# A nanobody against a Clostridium DUF2922 protein

The starting design is a nanobody (VHH) that lays its CDR2 along a strand of its target, a DUF2922 domain-containing protein from Clostridium, while CDR1 and CDR3 meet a neighbouring loop.

Target sequence: MEYILSMTFNTEGGKTTSLSITGVKNDITEEHVLALMDLIIEKNIFLVDSGSLISKNSAKLTQRVVTKYEVA

Starting nanobody: EVQLVESGGGLVQPGRSLTLSCAASGFDLEGFQFGWYRQAPGKQRELVAAIFGGFFNEADSVKGRFTISRDNAKNSIYLQMNSLRPEDTALYYCAAKDFSLQKYYWGQGTQVTVSS

Computed backbone of the complex, before any changes:
């Protein structure tokens, strides 16, 4: 199973943008996610077209499950 | 000296795939943010995808279709483009941001044309 954490931020330009990371454990907590998002904003470690990240918008953890079916 | 050289562009039919490569020299990849940008004729250059450390971003217009990755051993950044559409036609640039100098480095670009 693969888990993808997607974190959505508000930016200086007024649009939102998302940063994602794969390989997270399914036991990651809300407190861990909020702290990570605050650190990303504080360190200003990622720039996108809409400017600096200024505040947290939302986050989601997505599970990816792949099932293959033999068809021939 | 920092240099970025893109390759892998070409003419493809809609629905097909291409992989763009960006060979980087003159620096270690680990300390830089990398991005793929594109510019279609008459349009502003836009960010397509970016990667720094384990974090990545994909523009909404390509989400689920394009994937950015890096290979530190080969000093290379890749853009896997799947399910290509005519609106993906553009000149694609690799860029690197040096956080210590707050400076961007740009490649010369590679053309991707998606047409029947």
């Amino acid at each position: 199973m693969e888990y993808i954490l997607s974190m959505t931020f508000n930016t200086e330009g007024g649009k939102t943008t998302s940063l994602s990371i794969t390989g997270v454990k399914n036991d990651i907590t809300e407190e861990h996610v909020l702290a990570l998002m605050d650190l990303i904003i504080e360190k200003n470690i990622f720039l996108v077209d809409s400017g600096s990240l200024i505040s947290k918008n939302s986050a989601k953890l997505t599970q990816r499950v792949v099932t293959k079916y033999e068809v021939a | 000296e920092v240099q970025l050289v893109e390759s892998g562009g070409g003419l493809v039919q809609p629905g097909r795939s291409l992989t763009l490569s960006c060979a980087a020299s003159g620096f270690d990849l680990e300390g830089f943010q990398f991005g793929w940008y594109r510019q279609a004729p008459g349009k502003q250059r836009e960010l397509v995808a970016a990667i720094f450390g384990g974090f990545f971003n994909e523009a909404d217009s390509v989400k689920g279709r394009f994937t950015i990755s890096r290979d530190n051993a080969k000093n290379s950044i890749y853009l896997q483009m799947n399910s290509l559409r005519p609106e993906d036609t553009a000149l694609y640039y690799c860029a690197a941001k040096d956080f210590s100098l707050q400076k961007y480095y740009w490649g010369q670009g590679t053309q991707v044309t998606v047409s029947s």

Numbering is sequential along each chain, with no antibody scheme. Binder F56 pairs backbone to backbone with target S20, and binder N57 hydrogen-bonds to target T17 and S18. Binder F55 reaches a hydrophobic patch formed by target M7, I21, L36, I40 and F46. Binder Q33, A50, F52, K97 and F99 cover the target loop from I45 to L47, and the binder's own L47 meets target V48 and D49.

All structures and outcomes here come from computational prediction and assessment of the interface, not from measurement. Each mutant is made from, and compared with, the best design so far, called the incumbent.

## Mutant 1

Problem: What does Q33M + K97R + F99H do to the starting design?

Solution: It is expected to help greatly, and becomes the incumbent. Binder M33 stays against target F46 but gives up the glutamine's hydrogen bond to the target L47 backbone. Binder R97 and H99 gain hydrogen bonds to the backbone of target I45 and N44, respectively, and binder Y104 now touches target L47. A better polar grip on the loop may explain the gain, though no single replacement can be credited.

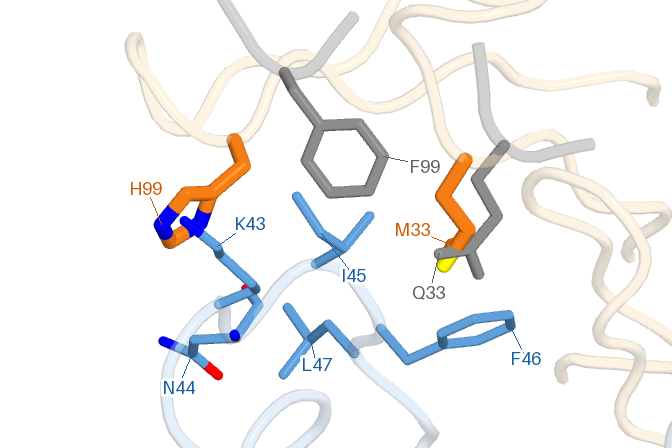
F99H and Q33M beside target N44, I45, F46 and L47, with old side chains gray, new ones orange and target residues blue. In every panel, a dashed line is a polar contact in that particular model; the text goes by what most predictions agree on, which may be fewer bonds.

## Mutant 2

Problem: How does F55I fare in CDR2?

Solution: This replacement is expected to help and is carried forward. Binder I55 keeps target I21, I40 and F46, loses M7 and L36, and picks up L19, which binder N57 now touches too. The compact, branched side chain probably fits beside the strand better than the ring does.

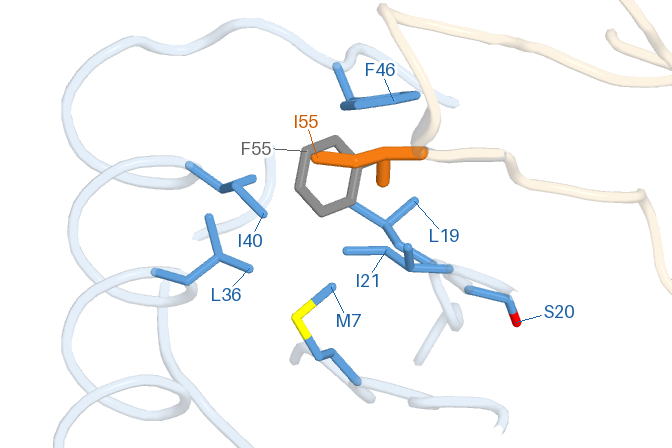
F55I among target M7, L19, I21, L36, I40 and F46.

## Mutant 3

Problem: What follows from I51T + I55T + Y104W?

Solution: The combination is expected to hurt badly, and the mutant cannot be placed reliably on the target. In the incumbent, binder I51 only grazes target F46, binder I55 sits in the hydrophobic patch, and binder Y104 rests on target L47. Putting a hydroxyl into that patch may be costly, but the other replacements could also be responsible.

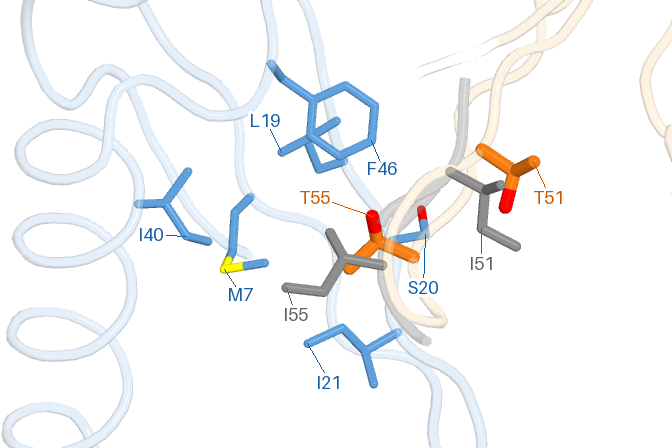
I55T and I51T with target L19, I21, I40 and F46.

## Mutant 4

Problem: What is the effect of F52Y + G54I?

Solution: Little change is expected, so the incumbent stays. Binder Y52 covers target I45 and F46 as the phenylalanine does. Binder I54 leans on target I21, which the glycine only brushes, yet the added contact brings no evident net benefit.

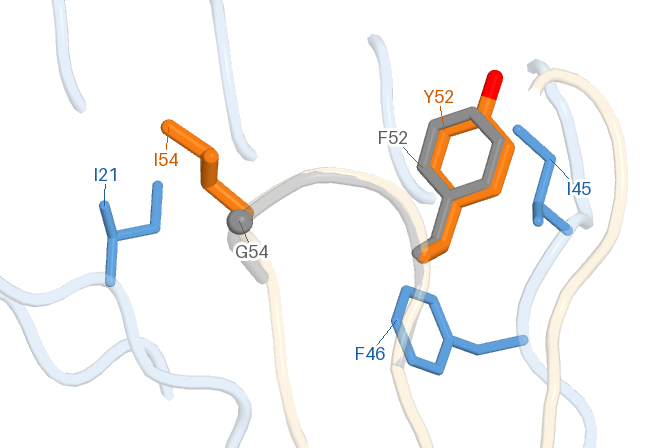
F52Y and G54I near target I21, I45 and F46.

## Mutant 5

Problem: How does G54L + F56Y + N57Q compare with the incumbent?

Solution: These replacements are expected to hurt considerably. Binder L54 remains peripheral, and Y56 keeps the backbone pairing while adding target I21. Binder Q57 still bonds to target T17 but no longer to the S18 backbone. Elsewhere, binder L47 loses target V48, and binder R97 loses a hydrogen bond the incumbent makes to the target N44 backbone. The longer amide at 57 may fit the strand poorly, although it is not tested alone.

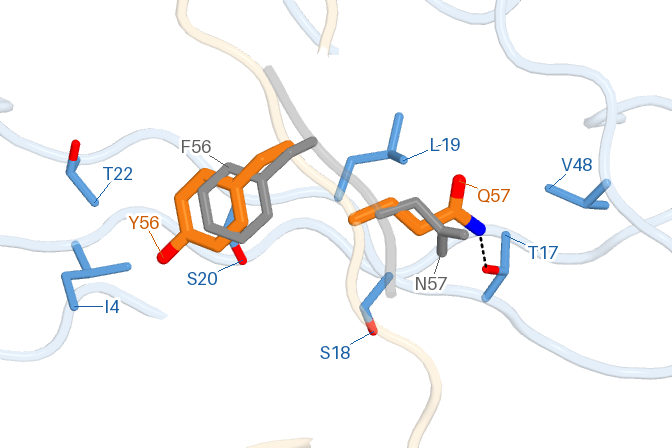
F56Y and N57Q along target T17, S18, L19, S20 and T22.

## Mutant 6

Problem: What happens with I51S + H99W?

Solution: The pair is expected to hurt severely, with no dependable binding mode predicted. The incumbent's H99 lies against target N44 and I45, where tryptophan may be too bulky. Binder I51 hardly reaches the target, so any harm from serine might come through the nanobody's own packing.

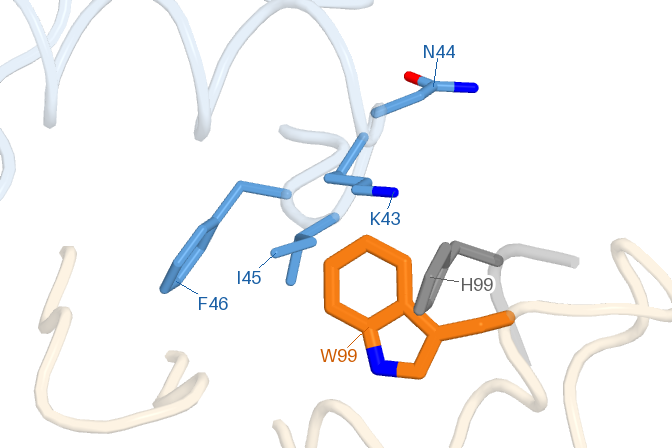
H99W, laid onto the earlier design's pose, beside target K43, N44, I45 and F46.

## Mutant 7

Problem: Where does M33A + F52M leave the design?

Solution: Well behind the incumbent, as it is expected to hurt a great deal. Binder A33 loses the methionine's contact with target F46 and only skims I45 and L47, while binder M52 retains target I45 and F46. Binder N57 gains target F46 but loses its bond to T17. Thinner hydrophobic cover over the loop is a plausible cause.

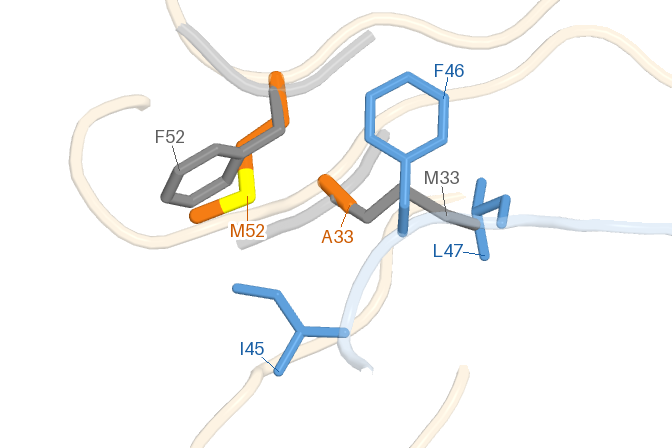
F52M and M33A facing target I45, F46 and L47.

## Mutant 8

Problem: What comes of I51P + N57I + Y104F?

Solution: This mutant is expected to hurt substantially. The nanobody shifts, and its I57, whose side chain cannot hydrogen-bond to target T17 or S18, settles among target L19, I21, I40 and F46. Binder P51 makes no lasting contact, while F104 keeps target L47. Despite some new contacts, binder M33 loses target F46, and binder L47 loses target V48 and D49. Removing the polar anchor, or distorting CDR2 with proline, could cause the slip.

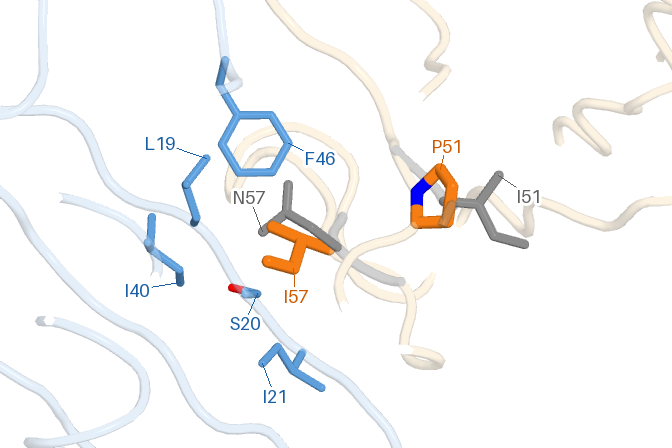
N57I and I51P near target L19, I21, I40 and F46, with the old binder laid onto the new pose.

## Mutant 9

Problem: How does the design respond to F52Y + F56Y?

Solution: The pair is expected neither to help nor to hurt, and is not kept. Binder Y52 still covers target I45 and F46, and binder Y56 keeps target S20 and T22, backbone pairing included. Both sites appear to have room for a hydroxyl without making use of it.

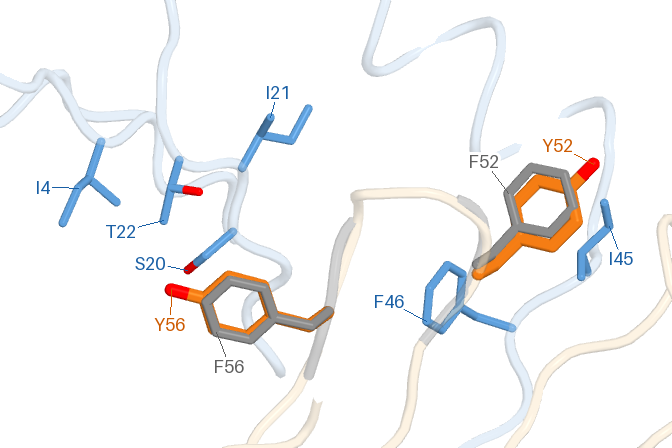
F56Y and F52Y with target S20, T22, I45 and F46.

## Mutant 10

Problem: What does G54D + S100R do?

Solution: Together they are expected to help, and this mutant becomes the incumbent. Binder D54, like the glycine, only brushes target S20 and I21, and binder position 100 has no stable contact before or after. The contacts do not explain the gain.

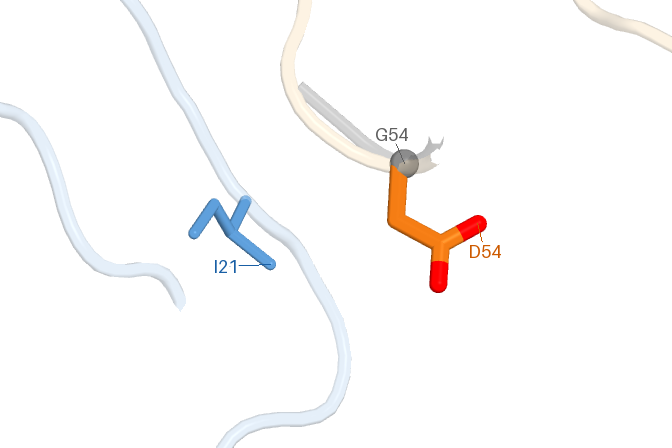
G54D beside target I21.

## Mutant 11

Problem: How does Y104F fare by itself?

Solution: The expected effect is neutral, and tyrosine stays. Either ring rests on target L47, suggesting that the hydroxyl is dispensable. This also points to the CDR2 replacements as the likelier trouble in mutant 8.

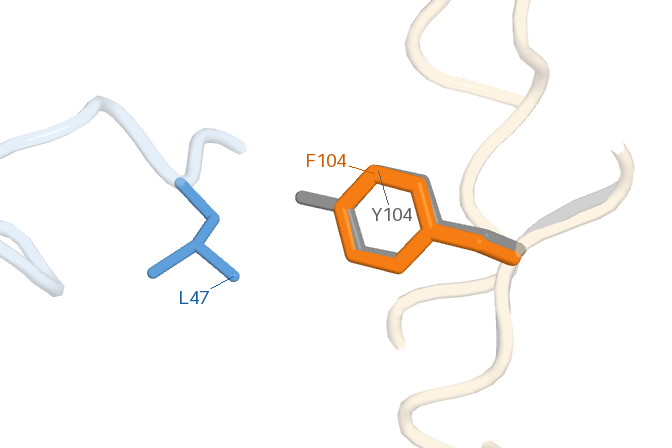
Y104F next to target L47.

## Mutant 12

Problem: What about F52Y alone?

Solution: No real difference is expected, so the incumbent keeps F52. Contacts with target I45 and F46 persist, as in mutants 4 and 9. The shared ring probably supplies the hydrophobic surface that matters.

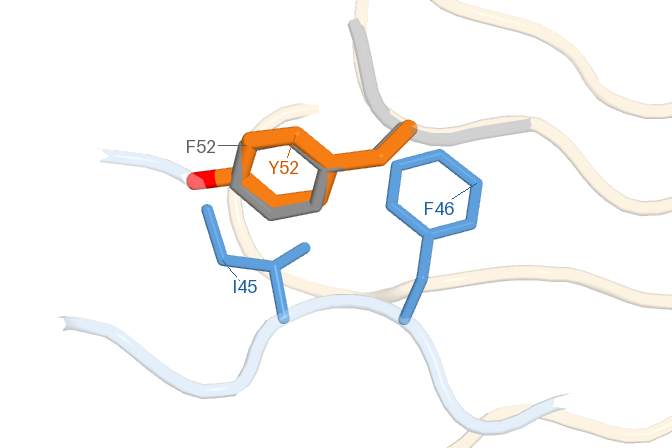
F52Y against target I45 and F46.

## Mutant 13

Problem: What results from F52S + F56L + R97L?

Solution: The set is expected to hurt heavily, and the nanobody adopts a different pose. Binder S52 leaves target I45 and F46 for I21 and T22, while binder L56 loses the pairing with target S20. Binder L97 cannot make arginine's hydrogen bonds to the target N44 and I45 backbone, and merely grazes target L36 and L39. Stripping away rings and polar bonds together likely leaves too little to hold the original orientation.

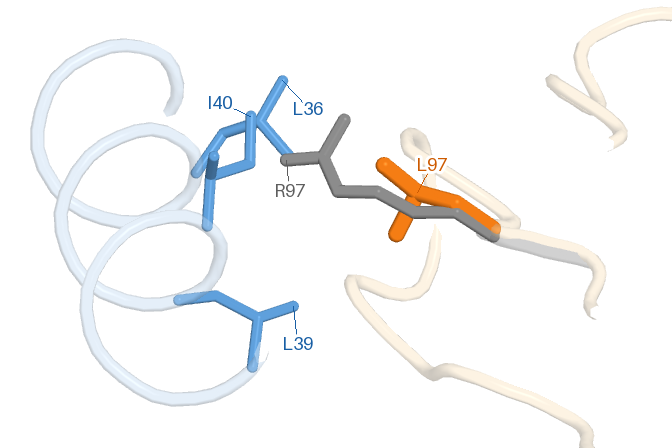
R97L near target L36, L39 and I40, with the old binder laid onto the new pose.

## Mutant 14

Problem: How does I55L + N57Q + Q102D turn out?

Solution: It is expected to hurt sharply, and no trustworthy pose emerges. Leucine alters the shape that binder I55 presents to the hydrophobic patch, glutamine lengthens the amide that bonds to target T17 and S18, and aspartate puts a charge near target N44. N57Q also appears in mutant 5, which makes it a suspect without proving the case.

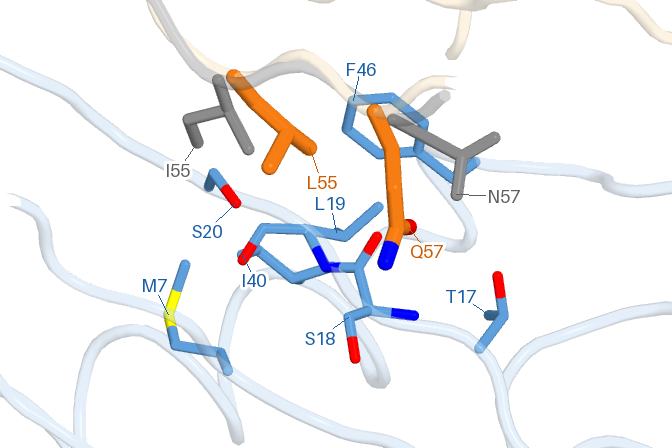
I55L and N57Q, laid onto the earlier design's pose, with target T17, S18, L19, I40 and F46.

## Mutant 15

Problem: What is the outcome of M33Q + I55Q?

Solution: The pair is expected to hurt greatly, leaving the nanobody's placement uncertain. Both M33 and I55 of the incumbent touch target F46. Since the starting design docks with Q33, the likelier problem is the polar amide at binder position 55, where it would face target L19, I21 and I40.

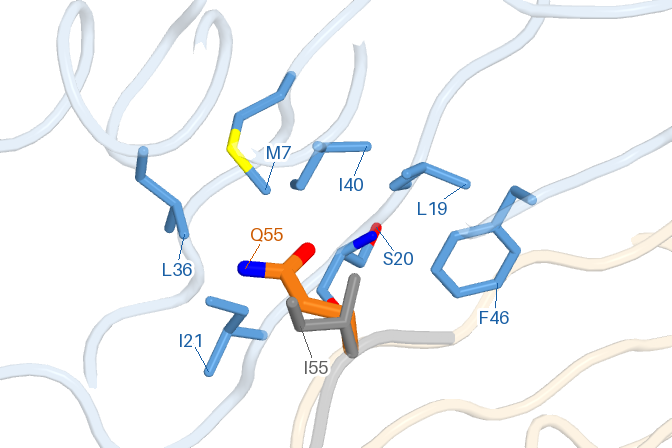
I55Q, laid onto the earlier design's pose, among target L19, I21, I40 and F46.

## Mutant 16

Problem: What does K103R do in CDR3?

Solution: It is expected to leave things much as they are, and is not adopted. Both side chains are positively charged, and neither engages the target consistently.

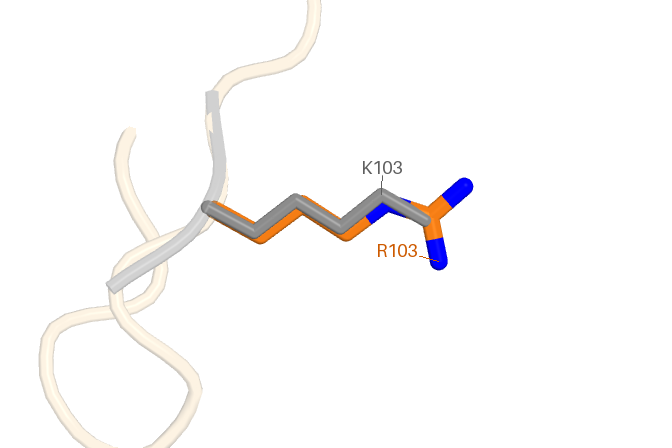
K103R, with no target residue close enough to be drawn.

## The resulting design

The best design is mutant 10, which carries Q33M + G54D + F55I + K97R + F99H + S100R. Its interface is modelled with confidence, and it is predicted to be far better than the start.

Final nanobody: EVQLVESGGGLVQPGRSLTLSCAASGFDLEGFMFGWYRQAPGKQRELVAAIFGDIFNEADSVKGRFTISRDNAKNSIYLQMNSLRPEDTALYYCAARDHRLQKYYWGQGTQVTVSS

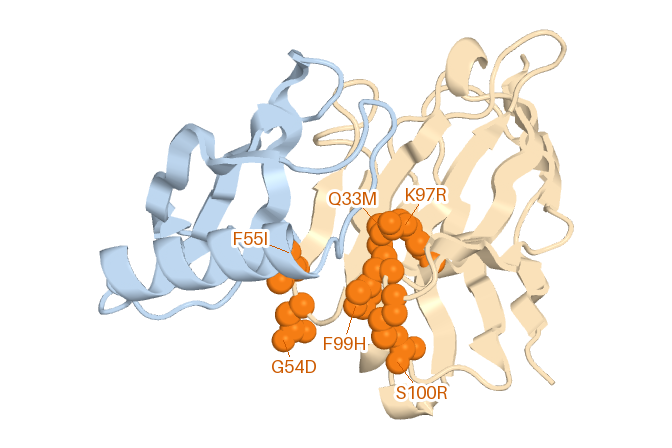
The whole final complex, with the target pale blue, the binder pale orange and side chains that differ from the start as orange spheres.

## What this target wants

Along the target strand, the predictions favor an aromatic residue at binder position 56, its backbone paired with target S20, and asparagine at 57 to bond with target T17 and S18. For the hydrophobic patch of target L19, I21, I40 and F46, they prefer isoleucine to phenylalanine at binder position 55, the only gain traced to a single replacement.

Over the target loop, they favor methionine at binder position 33, phenylalanine or tyrosine at 52 and 104, and R97 and H99 against target N44 and I45, with the arginine bonding to backbone. Framework L47 holds target V48 and D49, although binder E46 leaves a like charge near that aspartate. Binder D54 and R100 are favored as a pair, for unclear reasons.

The predictions disfavor combinations that make binder position 55 polar, replace I51 or N57, or remove the ring at 52. Each warning rests on mutants with several replacements, so the individual costs remain inferred.